The target is PTS sugar transporter subunit IIA, with the sequence: MRFVDLFQSDDIILDHPADTGPAVLEAVSTHLSARSGADMETIRAALTIREDVGSTAINHGVAIPHARLGCVTAPAATFMRLARPIDFDALDGHPVDLVFAMIWPAMPKEHSLIGLAELCRLLREPPLLHWLREAASPREARMLLCCTAEIIAARDARTRQRVPARFSRPQPMPA

The starting binder is a nanobody, numbered sequentially along its chain: QVQLQESGGGLVQAGGSLRLSCAASGNTFSIYMMGWYRQAPGKEREFVAAILRSGSTDYADSVKGRFTISRDNAKNTVYLQMNSLKPEDTAVYYCASNFREYWGQGTQVTVSS

This is the structural model for those sequences.
Amino acid sequence: MRFVDLFQSDDIILDHPADTGPAVLEAVSTHLSARSGADMETIRAALTIREDVGSTAINHGVAIPHARLGCVTAPAATFMRLARPIDFDALDGHPVDLVFAMIWPAMPKEHSLIGLAELCRLLREPPLLHWLREAASPREARMLLCCTAEIIAARDARTRQRVPARFSRPQPMPA
Amino acid sequence: QVQLQESGGGLVQAGGSLRLSCAASGNTFSIYMMGWYRQAPGKEREFVAAILRSGSTDYADSVKGRFTISRDNAKNTVYLQMNSLKPEDTAVYYCASNFREYWGQGTQVTVSS
């Protein structure tokens, strides 16, 4: 299973009217409960506890609420575009309009870390966020996620075929 | 830069078929998705179908089972086979690459009742 397969068309919600952080967490927890079979209030509490440790808002109006749960047997995810950007306590001060929420089984811990890293790679592709903001339907948004994943895979394959560029030793950039 | 050229539109009776073509030229190495959109008079442009370089496809619910998107690897060309056409399929059909990055000029499809 590819990471993008966590976001099927019925896992994508466009122009959701939630206008506060708690309302967003409630909305994504309702969806994640339906997909995972786990109790909605248990999911909401776990996502809230994770947000209380430090906002999952990252750069450019994106938040990635996530948690590991003992009652979850398989990962579940939802992508939600908000009707209007909201304050999500982002360190960069940008309001959030794109929410990628994910839950994983409690073990193994590595699966949630790998999944978050794969999401961050997708979100760094310059056109993705713009196109997700413009998508007219969940099916269109899903195809854009899949297209972006194929672009990354093709680039990775080309890089592995080439000798590393001479004099090219840039420091890794934080997400 | 990528240029897209549609062809194959026209007038057809309900229940009939048409095949649209979209030829891509220019920097085709940068194309990972080709898609079809349509716009009826007075309506917003809507997604119809897309195909990834891998061959994966998806369709709007309104056309599933009637329309088939395909590609010709050698010609940088994508096709939309439209069967069992209905009057509500009447629209200008646009080809696009990588979602909405590049657009063709559009081709008219008219389905008479």

All structures and binding outcomes here are predictions from a modelled interface, not measurements.

The first variant combines p.Tyr32Trp in the binder's CDR1 with p.Glu101Asp in CDR3. The starting design has no reliable placement on the target, so neither original residue has assignable contacts. Provided both changes are present, the binder's hold is predicted to tighten greatly, and both are carried forward. Trp32 rests against the target's helical Ile151 and Ala154, while Asp101 grazes target Trp131. The larger ring may cover that nonpolar patch better, and the shorter acid may fit more easily, but their contributions are not separated.

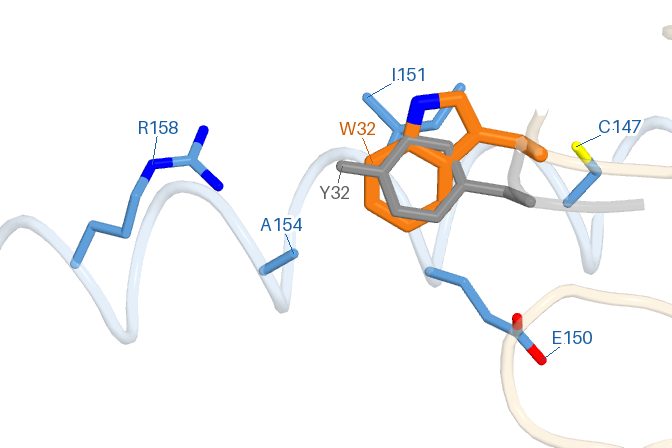
The change p.Tyr32Trp, with the old side chain in gray, the new one in orange, and target Cys147, Glu150, Ile151, Ala154 and Arg158 in blue. Here and below, any dashes link polar atoms that lie close in one sampled model; the text follows the consensus of the predictions, so the two can differ.

The next variant pairs p.Ser56Asp in CDR2 with p.Arg100Pro in CDR3. Ser56 lightly touches target Glu150, and Arg100 forms a salt bridge with target Glu140. Its computed binding is far weaker than that of the best design so far, with no credible complex. Proline removes the positive charge and constrains the loop, while aspartate brings an acid near Glu150; either could be responsible.

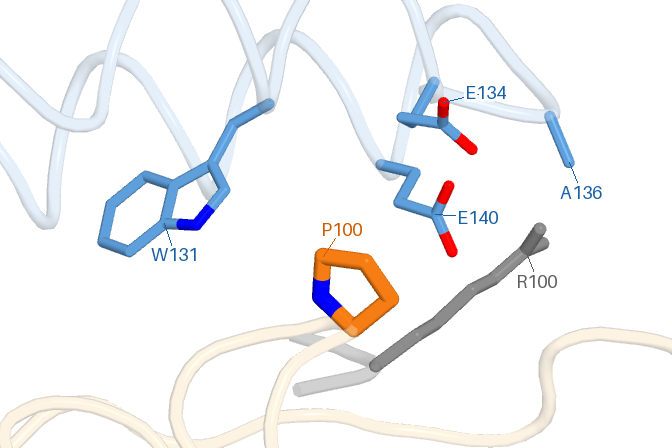
The change p.Arg100Pro beside target Trp131, Glu134, Ala136 and Glu140.

In CDR1, p.Thr28Ile replaces a threonine that makes no consistent contact with the target. In predicted binding, this variant is severely impaired, and it has no dependable docking position. The contacts do not explain the loss.

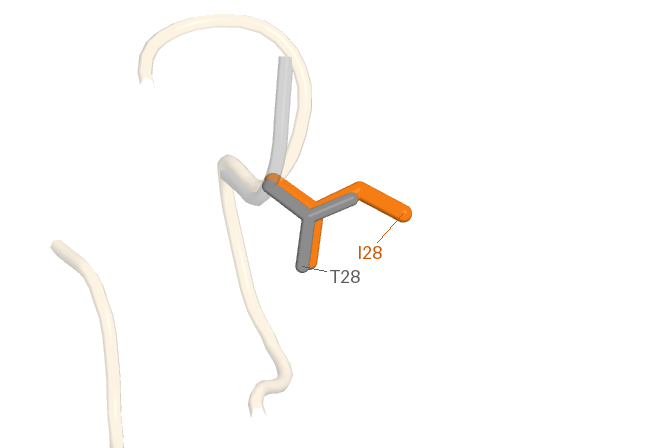
The change p.Thr28Ile, with no target residue near enough to draw.

The changes p.Trp32Tyr and p.Asp101Gln alter the residues lying against target Ile151 and Ala154 and at the edge of target Trp131, respectively. Following them, the target is expected to be bound less well than by the best design so far. Tyr32 still meets Ile151 and Ala154, but Gln101 has no stable partner, and binder Phe99 loses its contact with target Glu134. A smaller ring at 32 or a looser CDR3 could account for the decline.

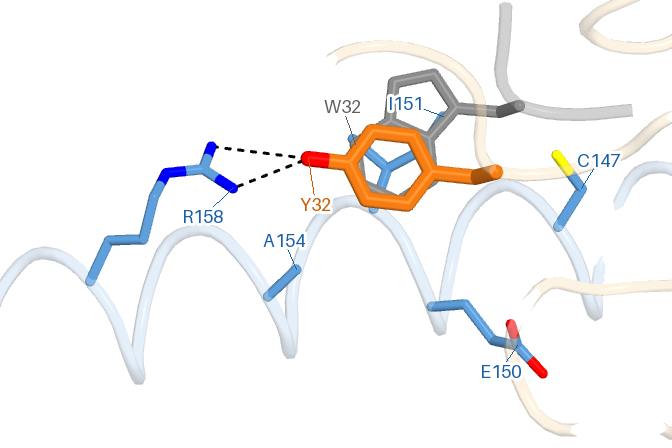
The change p.Trp32Tyr facing target Cys147, Glu150, Ile151, Ala154 and Arg158.

Another variant joins p.Arg53Lys in CDR2 to p.Asp101Gly. Arg53 only brushes target Glu150, as Asp101 does target Trp131. With these changes present, the modelled hold loosens sharply, and the binder cannot be placed with confidence. Lysine keeps the charge at 53, which may point to added flexibility from Gly101, although neither change is tested alone.

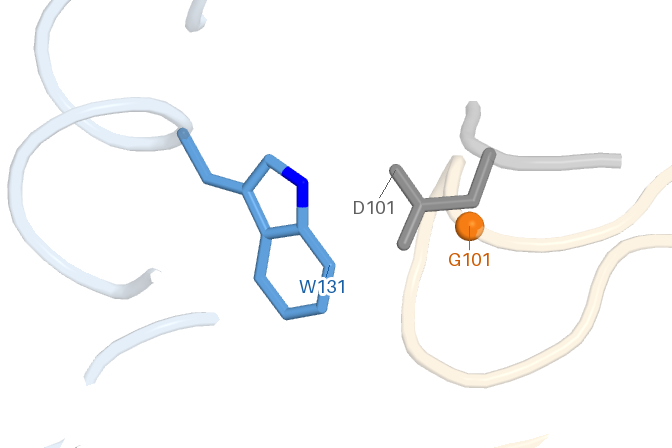
The change p.Asp101Gly next to target Trp131.

The single change p.Met33Tyr concerns a CDR1 residue in marginal contact with the target's helical Met143, Leu144 and Cys147. This variant's predicted binding is stronger than that of the best design so far, and the change is kept. Tyr33 packs against those same residues, and binder Trp32 now also reaches target Glu150. Closer packing on this hydrophobic patch probably explains the gain, though it need not depend on tyrosine specifically.

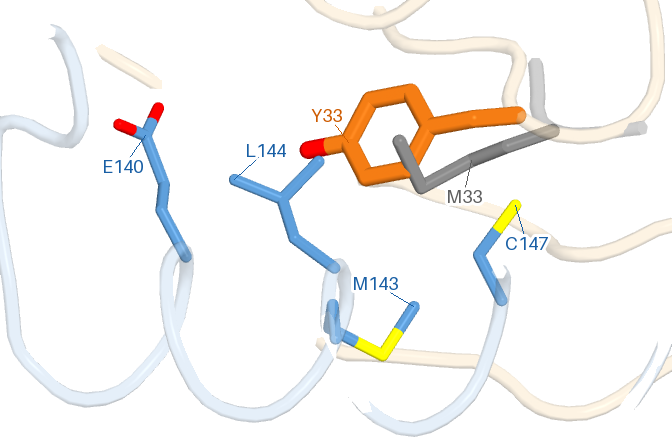
The change p.Met33Tyr among target Glu140, Met143, Leu144 and Cys147.

In CDR3, p.Phe99Leu accompanies p.Arg100Lys. Phe99 lies against target Trp131, Glu134, Ala135, Glu140 and Leu144, while Arg100 bridges to Glu140 and hydrogen-bonds to the backbone of Glu134. Binding-wise, the variant is predicted to be greatly impaired, and no reliable complex emerges. Lysine retains the charge but may be unable to reach both partners as arginine's guanidinium group does; the branched leucine could also contribute.

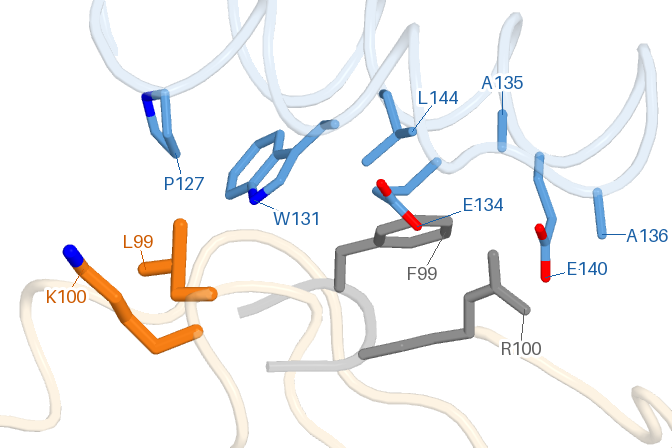
The changes p.Phe99Leu and p.Arg100Lys, overlaid on the earlier design's pose, near target Trp131, Glu134, Ala135, Glu140 and Leu144.

The change p.Leu52Ile, made with p.Asp101Leu, affects a CDR2 leucine seated on target Met143, Cys146, Cys147 and Glu150. Asp101 here skims target His130 and Trp131. Following these changes, the target is expected to be bound far worse, with no settled binding position. Branching nearer the backbone may spoil the fit at 52, or position 101 may need a polar group.

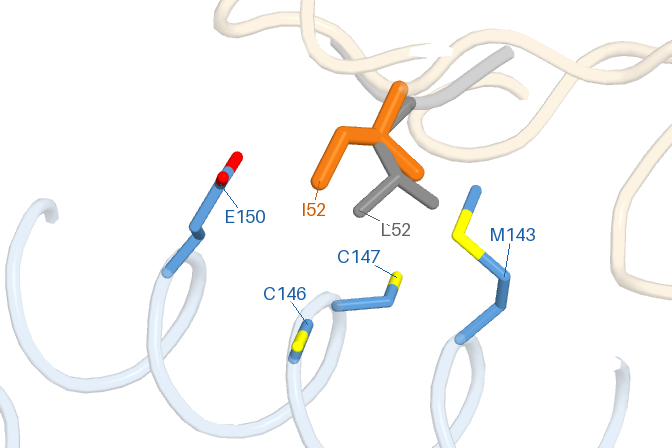
The change p.Leu52Ile against target Met143, Cys146, Cys147 and Glu150.

Made alone, p.Arg100Ser replaces the arginine that links target Glu140 and the Glu134 backbone. Provided serine is present, the binder's hold is predicted to loosen greatly, and the complex is no longer well defined. This isolates the importance of Arg100: a short, neutral side chain presumably cannot serve this acidic part of the target.

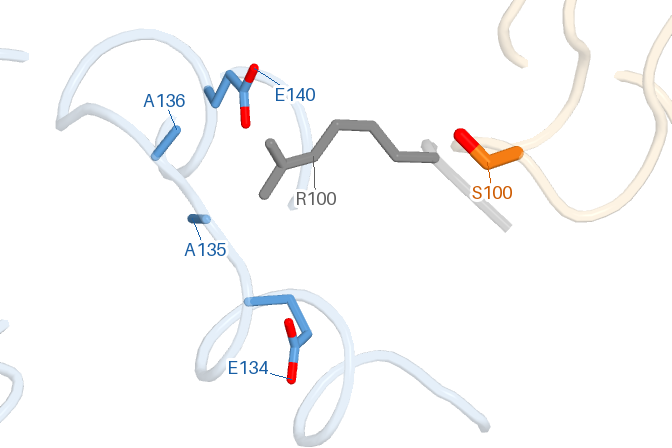
The change p.Arg100Ser near target Glu134, Ala135, Ala136 and Glu140.

The change p.Phe99Gly removes the ring that contacts target Trp131, Glu134, Ala135, Glu140 and Leu144. The variant's computed binding is stronger than that of the best design so far, and Gly99 is carried forward. Glycine only grazes Trp131 and Leu144, but the binder's framework residues Tyr37 and Phe47 now meet target Glu140, and its CDR2 Ala50 meets target Met143. Despite its own contacts, the ring may have been holding the rest of the nanobody away from the helix.

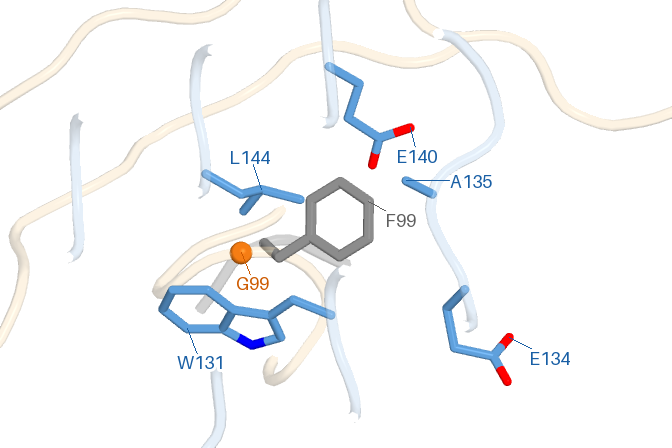
The change p.Phe99Gly amid target Trp131, Glu134, Ala135, Glu140 and Leu144.

Within CDR2, p.Ser54Ile is combined with p.Tyr59Asn. Ser54 hydrogen-bonds to target Glu150, and Tyr59 makes faint contact with target Arg139. In modelled binding, the variant is heavily impaired and lacks a trustworthy placement. Isoleucine has no hydroxyl to offer Glu150, which is a plausible cause, although losing the tyrosine may matter too.

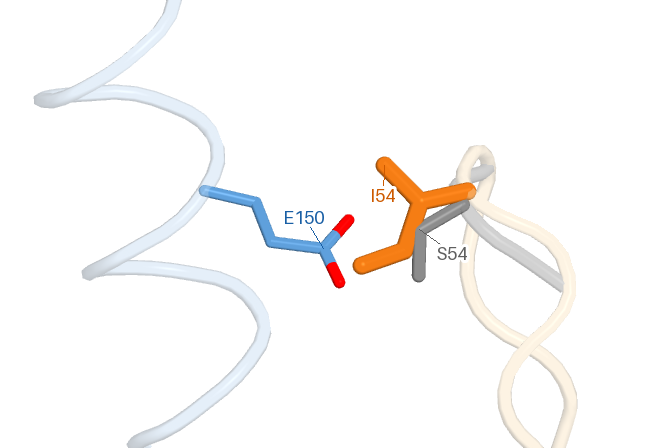
The change p.Ser54Ile, overlaid on the earlier design's pose, beside target Glu150.

The change p.Asp101Trp replaces an aspartate that now both packs against and hydrogen-bonds to target Trp131. Following it, the target is predicted to be bound far worse than by the best design so far, and no convincing complex forms. The indole cannot accept a hydrogen bond as the carboxylate can, and its bulk probably crowds the site.

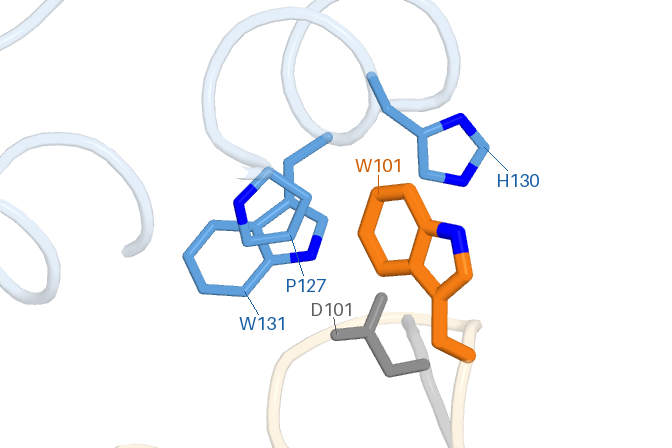
The change p.Asp101Trp, overlaid on the earlier design's pose, near target Pro127, His130 and Trp131.

In CDR1, p.Phe29Asp comes with the reversion p.Tyr33Met. Phe29 has no persistent target contact, whereas Tyr33 covers target Met143, Leu144 and Cys147. With both changes present, the hold is expected to tighten, and both are retained. Asp29 also stays off the target, while Met33 now packs on the patch it previously only brushed. Binder Asn98 gains contact with target Trp131, and binder Asp58 loses its packing against target Arg139. Methionine may suffice once Gly99 allows a closer approach, or Asp29 may influence the loop's shape; the credit cannot be divided.

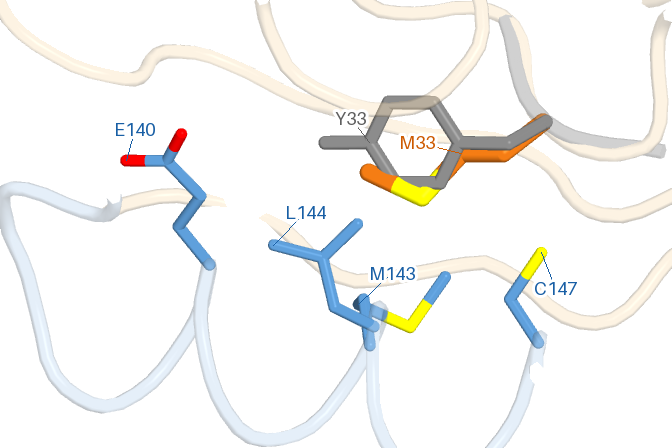
The change p.Tyr33Met facing target Glu140, Met143, Leu144 and Cys147.

The change p.Gly99Ser adds a small side chain where glycine just reaches target Leu144. This variant's predicted binding is far weaker than that of the best design so far, with no secure docking position. Even serine may be too large in this closer arrangement, or the loop may need a backbone conformation that favors glycine.

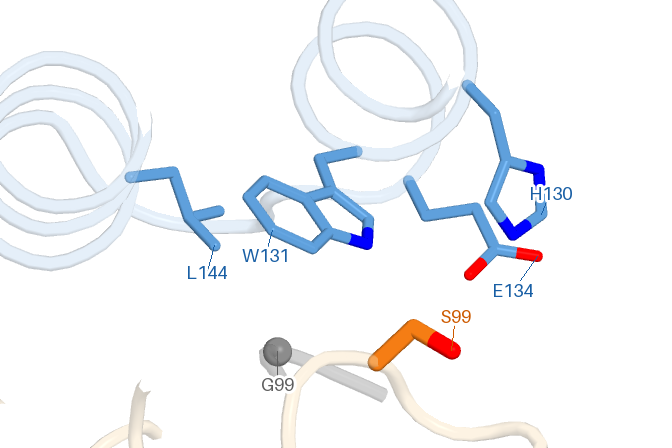
The change p.Gly99Ser, overlaid on the earlier design's pose, near target His130, Trp131, Glu134 and Leu144.

Another variant couples p.Trp32Tyr with p.Gly99Val. Trp32 lies on target Glu150, Ile151 and Ala154, and Gly99 sits at the edge of target Leu144. Its computed binding is severely impaired, and its placement is uncertain. Since serine alone is poorly tolerated at 99, the bulkier valine could be sufficient cause, although the smaller ring at 32 may add to the loss.

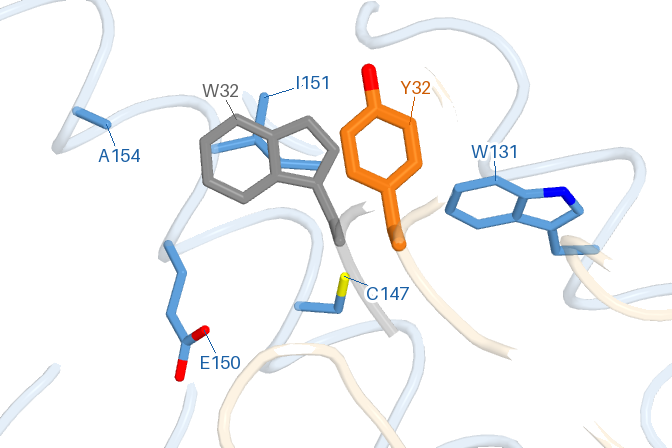
The change p.Trp32Tyr with target Trp131, Cys147, Glu150, Ile151 and Ala154.

The change p.Trp32Tyr is also paired with p.Met33Ile. Trp32 covers target Glu150, Ile151 and Ala154, and Met33 covers target Met143, Leu144 and Cys147. Following these changes, the target is expected to be bound much worse than by the best design so far, and no reliable complex is found. Isoleucine lacks methionine's reach and flexibility, and tyrosine offers less surface than tryptophan, so either may weaken the packing of CDR1 along the helix.

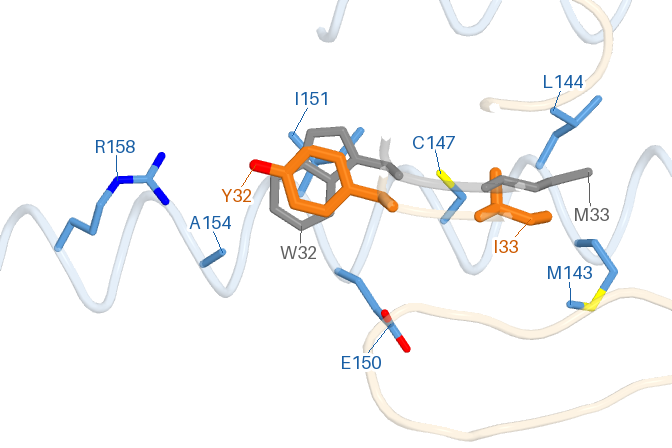
The changes p.Trp32Tyr and p.Met33Ile along target Met143, Leu144, Cys147, Glu150, Ile151 and Ala154.

The best design overall carries p.Phe29Asp, p.Tyr32Trp, p.Phe99Gly and p.Glu101Asp. It has a confidently modelled interface and is predicted to bind far better than the starting design. Its sequence is: QVQLQESGGGLVQAGGSLRLSCAASGNTDSIWMMGWYRQAPGKEREFVAAILRSGSTDYADSVKGRFTISRDNAKNTVYLQMNSLKPEDTAVYYCASNGRDYWGQGTQVTVSS

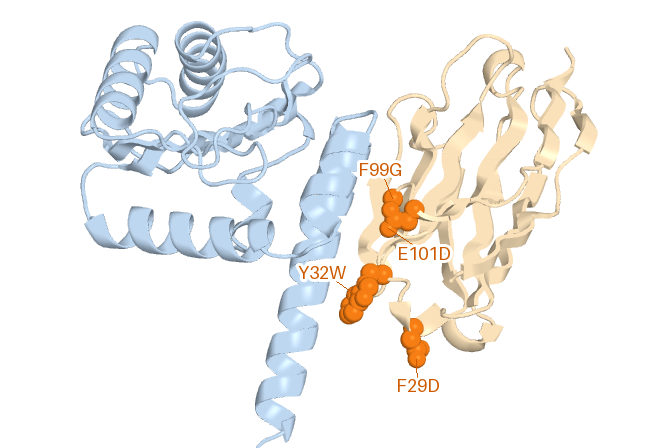
The whole final complex, with the target in pale blue, the binder in pale orange, and side chains that differ from the start as orange spheres.

The predictions favor a binder that lays nonpolar side chains along the target's helical surface from Met143 to Ala154: a large aromatic at binder position 32, methionine or, depending on context, tyrosine at 33, and leucine at 52. Polar partners surround this core. Binder Arg100 engages target Glu140 and the Glu134 backbone, binder Asp101 and Asn98 hydrogen-bond to target Trp131, and binder Ser54 hydrogen-bonds to target Glu150. Glycine at 99 appears to let binder Tyr37 and Phe47 settle onto target Glu140. Binder Asp58 and Asp61 form salt bridges with target Arg139, although no variant tests them.

The predictions argue against removing Arg100, putting a bulky residue at 101, replacing Gly99 with even serine, or placing isoleucine at 28, despite that position's lack of steady contact. Seemingly conservative changes at 32, 52 and 100 also call for caution, although they are tested only alongside other changes.